# Designing a minibinder against nitronate monooxygenase

The target is nitronate monooxygenase from Mesangiospermae.

Target sequence: MGWKGVLGFDYGVVQAPLGPDISGPELAAAVANAGAIGLLRLPDWPAPDHVRGLIQRTRSLTEKPFGAAIVLAFPHEENLRVVLEEKLAVLQVYWGEFPKERVDEAHRAGVKVLHQVGNLEEAAKAKEAGVDGIIVQGREAGGHVIGQV

Starting binder sequence: MTYLERVLARLEAKFGDDYEVNVVRAGEEQIVVSVKRADGSVYVFIFRYDPEEDDYLPSALSSRITEDEDGFILVELLGADEAREVLDDLVNN

Structure prediction before any mutation:
Amino acid sequence: MGWKGVLGFDYGVVQAPLGPDISGPELAAAVANAGAIGLLRLPDWPAPDHVRGLIQRTRSLTEKPFGAAIVLAFPHEENLRVVLEEKLAVLQVYWGEFPKERVDEAHRAGVKVLHQVGNLEEAAKAKEAGVDGIIVQGREAGGHVIGQV
Amino acid sequence: MTYLERVLARLEAKFGDDYEVNVVRAGEEQIVVSVKRADGSVYVFIFRYDPEEDDYLPSALSSRITEDEDGFILVELLGADEAREVLDDLVNN
Repeated sequence: MGWKGVLGFDYGVVQAPLGPDISGPELAAAVANAGAIGLLRLPDWPAPDHVRGLIQRTRSLTEKPFGAAIVLAFPHEENLRVVLEEKLAVLQVYWGEFPKERVDEAHRAGVKVLHQVGNLEEAAKAKEAGVDGIIVQGREAGGHVIGQV
Repeated sequence: MTYLERVLARLEAKFGDDYEVNVVRAGEEQIVVSVKRADGSVYVFIFRYDPEEDDYLPSALSSRITEDEDGFILVELLGADEAREVLDDLVNN
């Protein structure tokens, strides 16, 4: 039955490589309304009140589940806390370590975790940590092979 | 007829209820299109305006999603060229 087992989503992920002004509430909600996983690209600095505002705005635009993306290379603890407190459907993380303890914390809040990985070693670590899925770059960059590990 | 118009018409005709489209206006206009395949895989295409082509083309934000029987999710990000190839294949084959 496809990917619906994750949170009742039909399909889809919006990666946030283009920054908050592109991967903000309007796009996240549109992807969620299409039955996919809409993802808010959160700030790369501590901004918990702003994150709550982004979530509020997104909720005004969709009744469907959605999530948020956090770049681990930057200070993210306060923003992560908001994601878990708000019980978003999905947390995407990338560019850093997200160990089992962090994955367990997300799971205790009911949040599924997707880890974007760039190689087989990172994919194996993410699976070992207990993530619910991985995000890889597509064909000919080894993406399909990485995902099948 | 634009590339976008032709593709959307073909997807709607071929996939029916397994096809969805949403338009987003947040600064630039983006068009989110999803297609569910018979094998359970799902494509999400995010179209953005390409001024060189004077048309909307699928972008590198596009993806393919699969889920194994244990619920583990694989998301494969498509490059813009790959997304266009996949989309052309979906509508022509």

Every structure and binding outcome here comes from a structure prediction model, and none has been measured at the bench.

## 1. N22Y/S34F/S63W/E67Y

In the starting binder, our first lead, S34 hydrogen-bonds to target Y11. Binder N22 grazes target N33 and A34, S63 grazes target V13, and E67 skims target K4 to V6.

Predicted engagement of the target by this variant wanes sharply. The binder shifts, with F34 against target V31 and A34, W63 along target V13 to A16, Y67 on target G2 and W3, and Y22 without a steady partner. So many new rings may not fit the original pose, though none can be blamed alone.

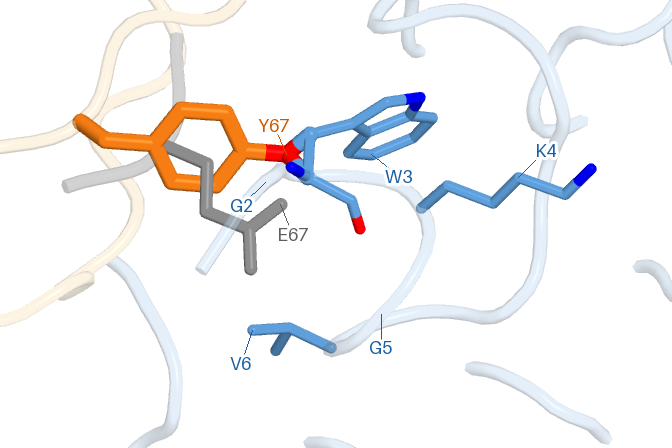
E67Y beside target G2 to V6, with the old side chain gray, the new one orange and target residues blue. Here and below, any dashes link polar atoms that lie close in one sampled model; only those that persist from model to model count as bonds in the text.

## 2. I65V

Binder I65 sits in a strand, resting against target G12.

As a result of I65V, predicted affinity is neither clearly gained nor lost, and the lead stays. The shorter valine loses that contact, while binder E20 meets target A34. The touch on G12 seems to be worth little.

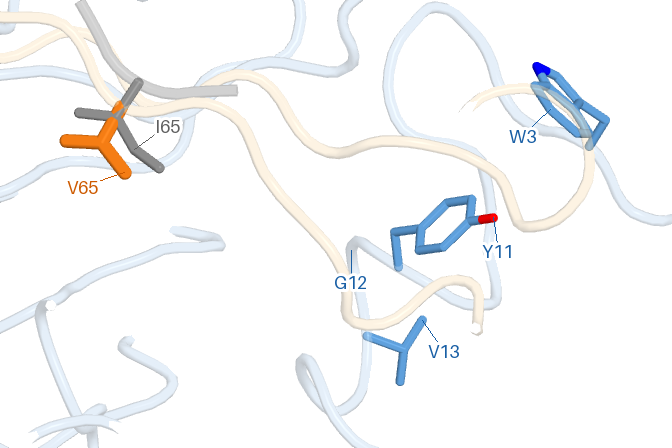
I65V near target W3, Y11, G12 and V13.

## 3. G40M/L61V/V75A/L77F

Binder V75 and L77 lie in a strand that pairs, backbone to backbone, with the target, and both touch target I135. Binder L61 meets target L18, while G40 has no steady partner.

Under these mutations, modelled affinity moves far downward. The backbone pairing survives, but the pose shifts: F77 reaches target V14 to P17 and I146, M40 finds target Y11, and V61 loses contact. The new contacts may not make up for the smaller side chains at 61 and 75.

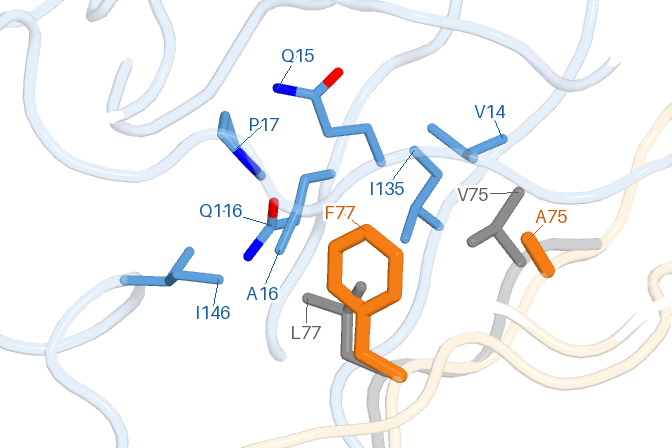
L77F and V75A with target V14 to P17, Q116, I135 and I146.

## 4. E67N/G71A/L77F/E82T

Binder E67 and G71 brush the target around its V6. Binder L77 lies against target I135 and Q137, and E82, in a helix, forms a salt bridge with target R139.

Predicted binding by this variant trails far behind that of the current lead. The model cannot place the binder reliably, so there are no contacts to explain the drop. L77F also appears in the previous variant, but neither isolates it.

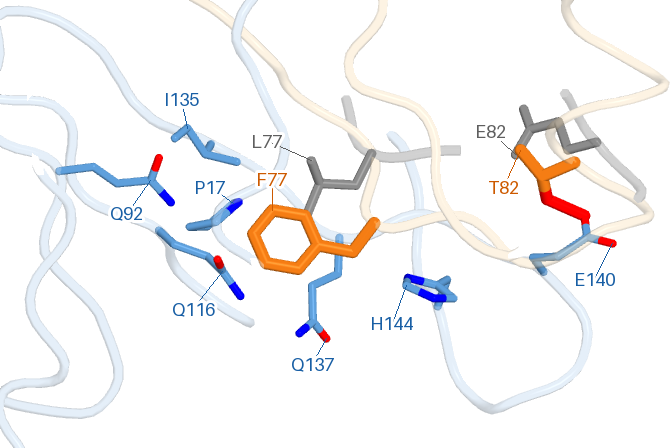
L77F and E82T with target residues including P17, I135, Q137 and E140.

## 5. S63W

Binder S63, a small strand residue, makes only glancing contact with target V13.

Computed engagement of the target by the S63W variant weakens. The tryptophan does settle against target V14, but its bulk probably costs more than that contact returns.

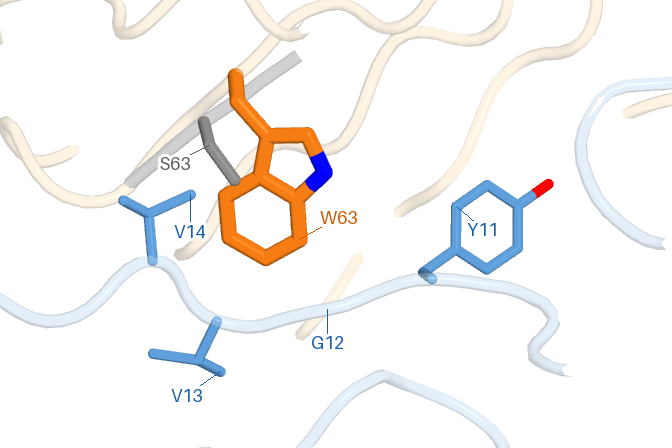
S63W beside target Y11 to V14.

## 6. E82Q

Binder E82 lies against target R139 and pairs with its positive charge.

With E82Q, expected affinity is essentially neither gained nor lost, and the mutation is not kept. Glutamine gives up the salt bridge but still rests on the arginine, suggesting that the charge is dispensable here.

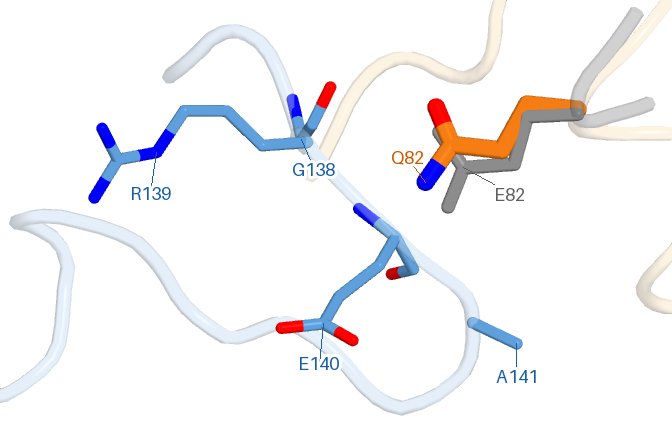
E82Q beside target G138 to A141.

## 7. F72I

Binder F72, in the pairing strand, spreads its ring across target V131, D132, G133 and I134.

Under F72I, the predicted affinity of this binder moves downward. In a shifted pose, isoleucine keeps target G133 and I134 but trades V131 and D132 for K127, which also forms a salt bridge with binder D68. A flat ring probably covers this glycine-containing stretch better than a branched chain can.

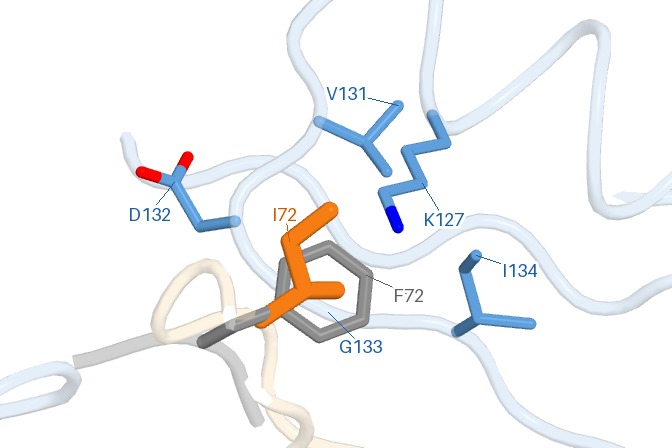
F72I with target K127 and V131 to I134.

## 8. I46Q/I65E/L74V/E85D

Binder I65 touches target G12, L74 covers target I134 and V136, and E85 forms a salt bridge with target R139. Binder I46 has no lasting contact.

Modelled binding by this variant falls far short of the current lead's. The pose moves, E65 and D85 disengage, V74 keeps only target I134, and Q46 just reaches target Q15. Lost hydrophobic surface and the broken salt bridge could both contribute.

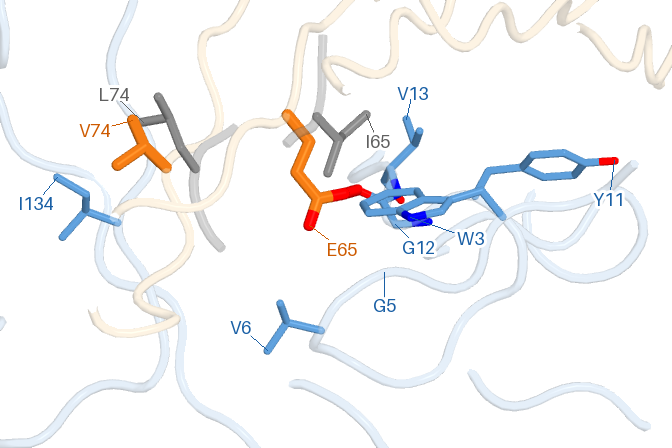
I65E and L74V with target residues including Y11, G12, V13 and I134.

## 9. E29L/Q30L

Binder E29 sits in a loop with no steady target contact, and its strand neighbor Q30 only brushes target L27.

Predicted engagement of the target by the E29L/Q30L variant intensifies, making it the current lead. L30 nestles against target L27, binder V24 gains target N33 and A34, and binder V32 gains target A30, although binder A26 and E76 lose contacts. Leucine plausibly suits this hydrophobic helix face better than glutamine. L29 stays off the target, but an indirect contribution cannot be excluded.

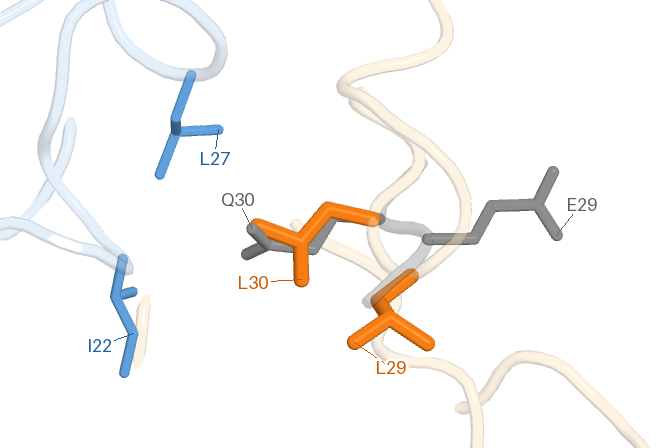
Q30L and E29L near target I22 and L27.

## 10. G27N

Binder G27, in a strand, hydrogen-bonds to target E26 through its backbone.

As a result of G27N, predicted affinity is gained, and this variant becomes the current lead. Asparagine now makes the hydrogen bond to target E26, while the pose adjusts and binder I65 leaves target G12 and V13. The amide side chain may offer the glutamate a better-placed donor.

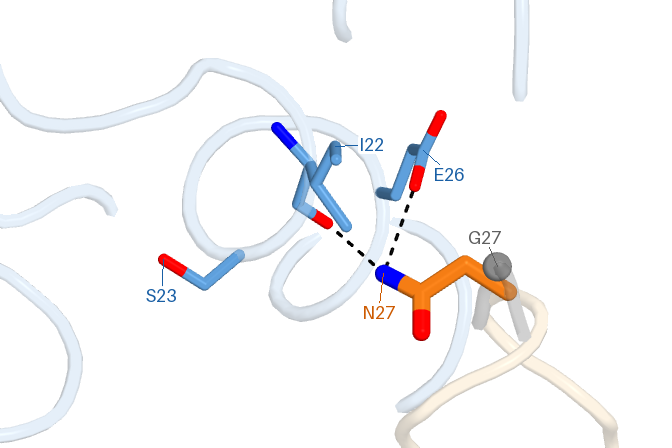
G27N with target I22, S23 and E26.

## 11. N27A/V32I/L74Y/V75Q

Binder N27 bonds to target E26, and V32 touches target A30 and V31. In the pairing strand, L74 covers target I134, V136 and I146, and V75 meets target I135.

Under these mutations, computed affinity drops steeply. Y74 hydrogen-bonds to target K127 and Q75 to the backbone of target V14, but binder positions 24, 27, 30 and 32 lose contacts with the target helix as the pose shifts. The new polar bonds apparently cannot replace that patch.

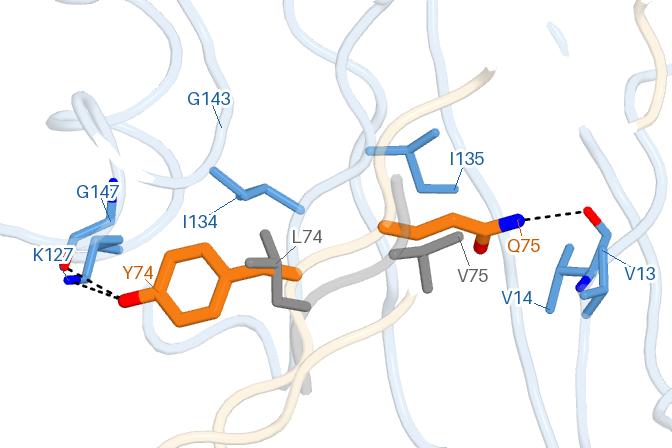
V75Q and L74Y with target residues including V14, K127, I134 and I135.

## 12. I46E/F72N

In the current lead, binder I46 leans on target L27, and F72 spans target V131 to I134.

Predicted binding by the I46E/F72N variant trails that of the lead by a wide margin. The binder repositions, E46 loses contact, and N72 only skims target K127, V131 and D132. Both mutations put polar groups where nonpolar ones were in contact, which likely explains the loss.

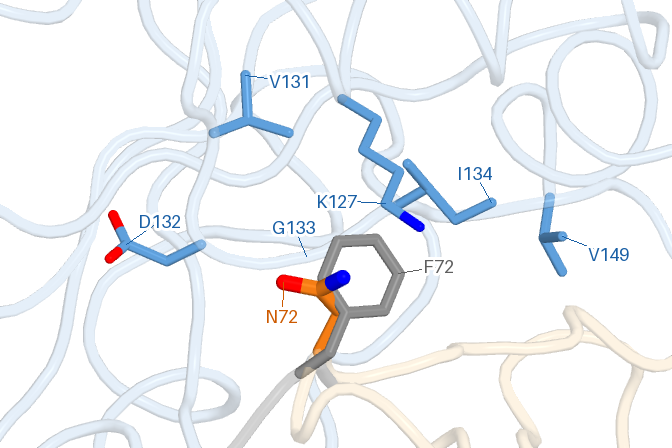
F72N with target K127, V131 to I134 and V149.

## 13. S34I/L74I

Binder S34 now hydrogen-bonds to the backbone of target A34, while L74 touches target I134, V136 and I146.

Modelled engagement of the target by the S34I/L74I variant wanes. In the altered pose, I34 still touches target A34 but has no hydroxyl to bond with, and I74 retains only target I134. Either the missing bond or isoleucine's different branching could be responsible.

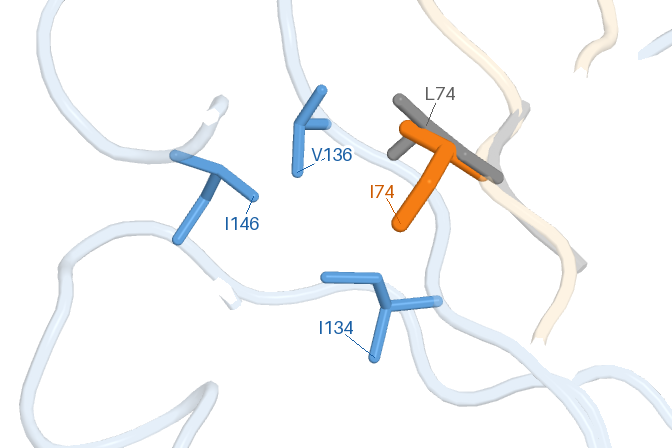
L74I with target I134, V136 and I146.

## 14. I46V

Binder I46 reaches from its strand to target L27.

I46V brings no clear gain or loss in predicted affinity, so the lead is unchanged. Valine still meets target L27, and as the pose shifts, binder N22 bonds to the backbone of target A34. A smaller hydrophobic residue appears sufficient.

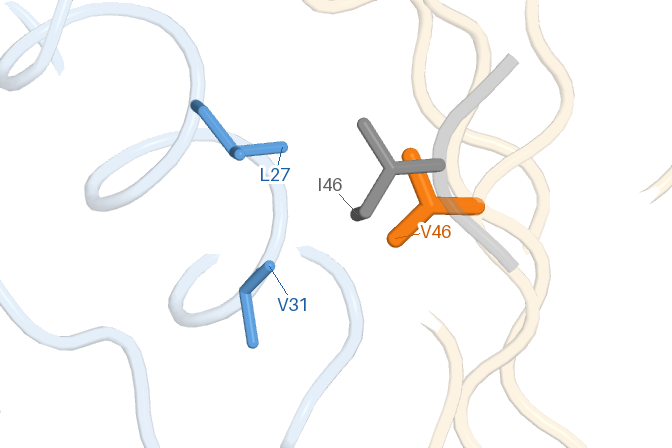
I46V beside target L27 and V31.

## 15. L61I/F72V

Binder L61, in a loop, lightly touches target L27, and F72 lies across target V131 to I134.

Under L61I/F72V, expected affinity declines. The pose changes, I61 meets target Q15, and V72 loses target V131 and D132, even as binder D68 and D70 form salt bridges with target K127. The resemblance to F72I points toward the missing ring, though L61I may contribute.

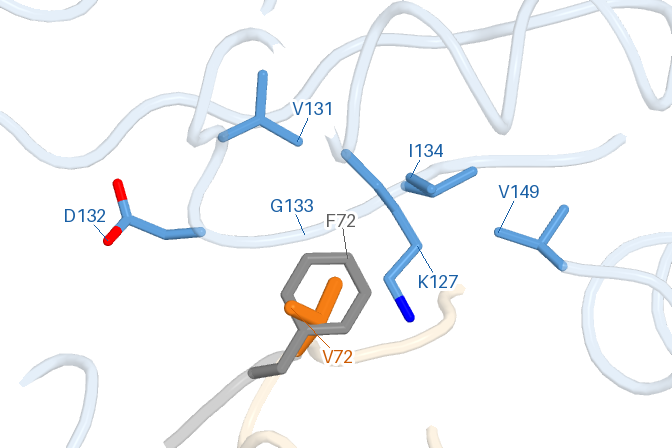
F72V with target K127, V131 to I134 and V149.

## 16. L77D

Binder L77 touches target Y11, I135 and Q137, and its backbone pairs with target V136 and G138.

Computed binding by the L77D variant resembles that of the current lead, which stays in place. Aspartate sheds the side-chain contacts but keeps the backbone bonds, and binder E82 gains target G138. This position seems to contribute mostly through its backbone.

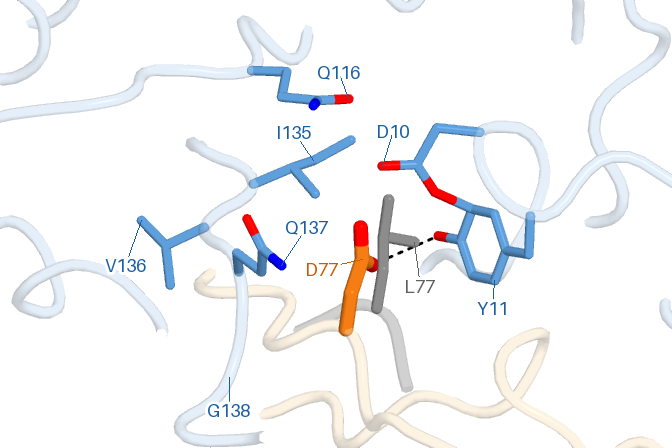
L77D with target D10, Y11, Q116 and I135 to G138.

## 17. L4F/F15M/I46V/E67V

Binder I46 contacts target L27. Binder L4 in a helix, F15 in a loop and E67 in a strand have no steady target partners.

Predicted engagement of the target by this variant strengthens, and it becomes the current lead. V46 keeps target L27 and the other new residues remain out of steady contact, so the contacts do not explain the gain. Since I46V alone is neutral, the others probably play a part, perhaps through the binder's own fold.

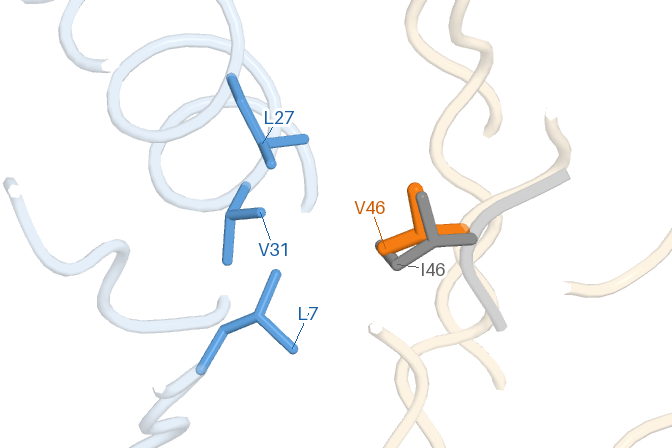
I46V with target L7, L27 and V31.

## 18. V44M/A60K/I65V/L74E

Binder V44 touches target V31, A60 grazes target Y11, I65 rests on target G5, and L74 covers target I134, V136 and I146.

As a result of these mutations, predicted affinity is lost. The binder shifts: M44 adds target V13, K60 brushes target A16, V65 moves to target G12 and V13, and E74 scarcely reaches target I134. A charge facing that hydrophobic patch is a plausible cause, but it is not tested alone.

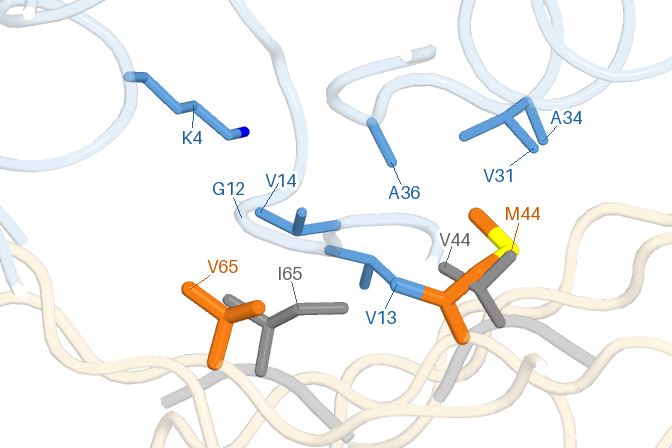
I65V and V44M with target residues including G12, V13 and V31.

## The resulting design

The best design overall is variant 17, which carries L4F/F15M/G27N/E29L/Q30L/I46V/E67V and is predicted to bind far better than the start.

Final sequence: MTYFERVLARLEAKMGDDYEVNVVRANELLIVVSVKRADGSVYVFVFRYDPEEDDYLPSALSSRITVDEDGFILVELLGADEAREVLDDLVNN

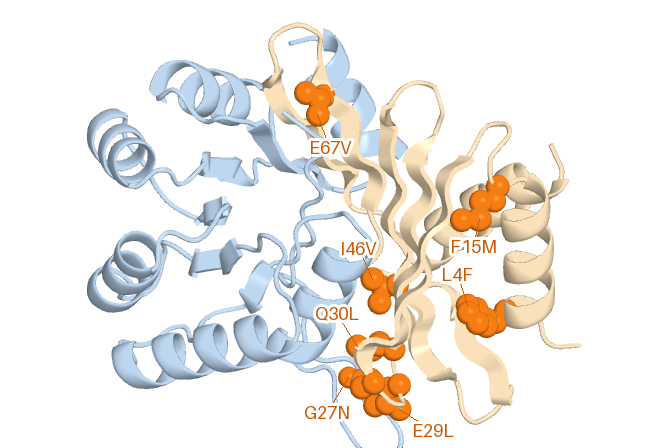
The final complex, with the target pale blue, the binder pale orange and side chains that differ from the start as orange spheres.

## What this target wants from a binder

The predictions favor a binder that holds two surfaces. The first is target D132 to G138, which pairs with the backbone of binder I73, V75 and L77. Here they favor an aromatic ring at binder position 72 and probably leucine at 74, although 74 is only ever changed alongside other positions. Binder position 77 tolerates aspartate, and 82 can do without its charge.

The second is the target helix from E26 to A34. The favored arrangement sets hydrophobic binder residues V24, L30, V32, V44 and valine or isoleucine at 46 against it. Hydrogen bonds flank that patch, from binder N27 to target E26 and from binder S34 to the backbone of target A34.

The predictions disfavor removing the ring at binder position 72 or placing tryptophan at 63. Less certainly, they disfavor polar residues at 46 and 74 and phenylalanine at 77. Extra salt bridges or hydrogen bonds to target K127 do not rescue predicted binding when hydrophobic contact is given up.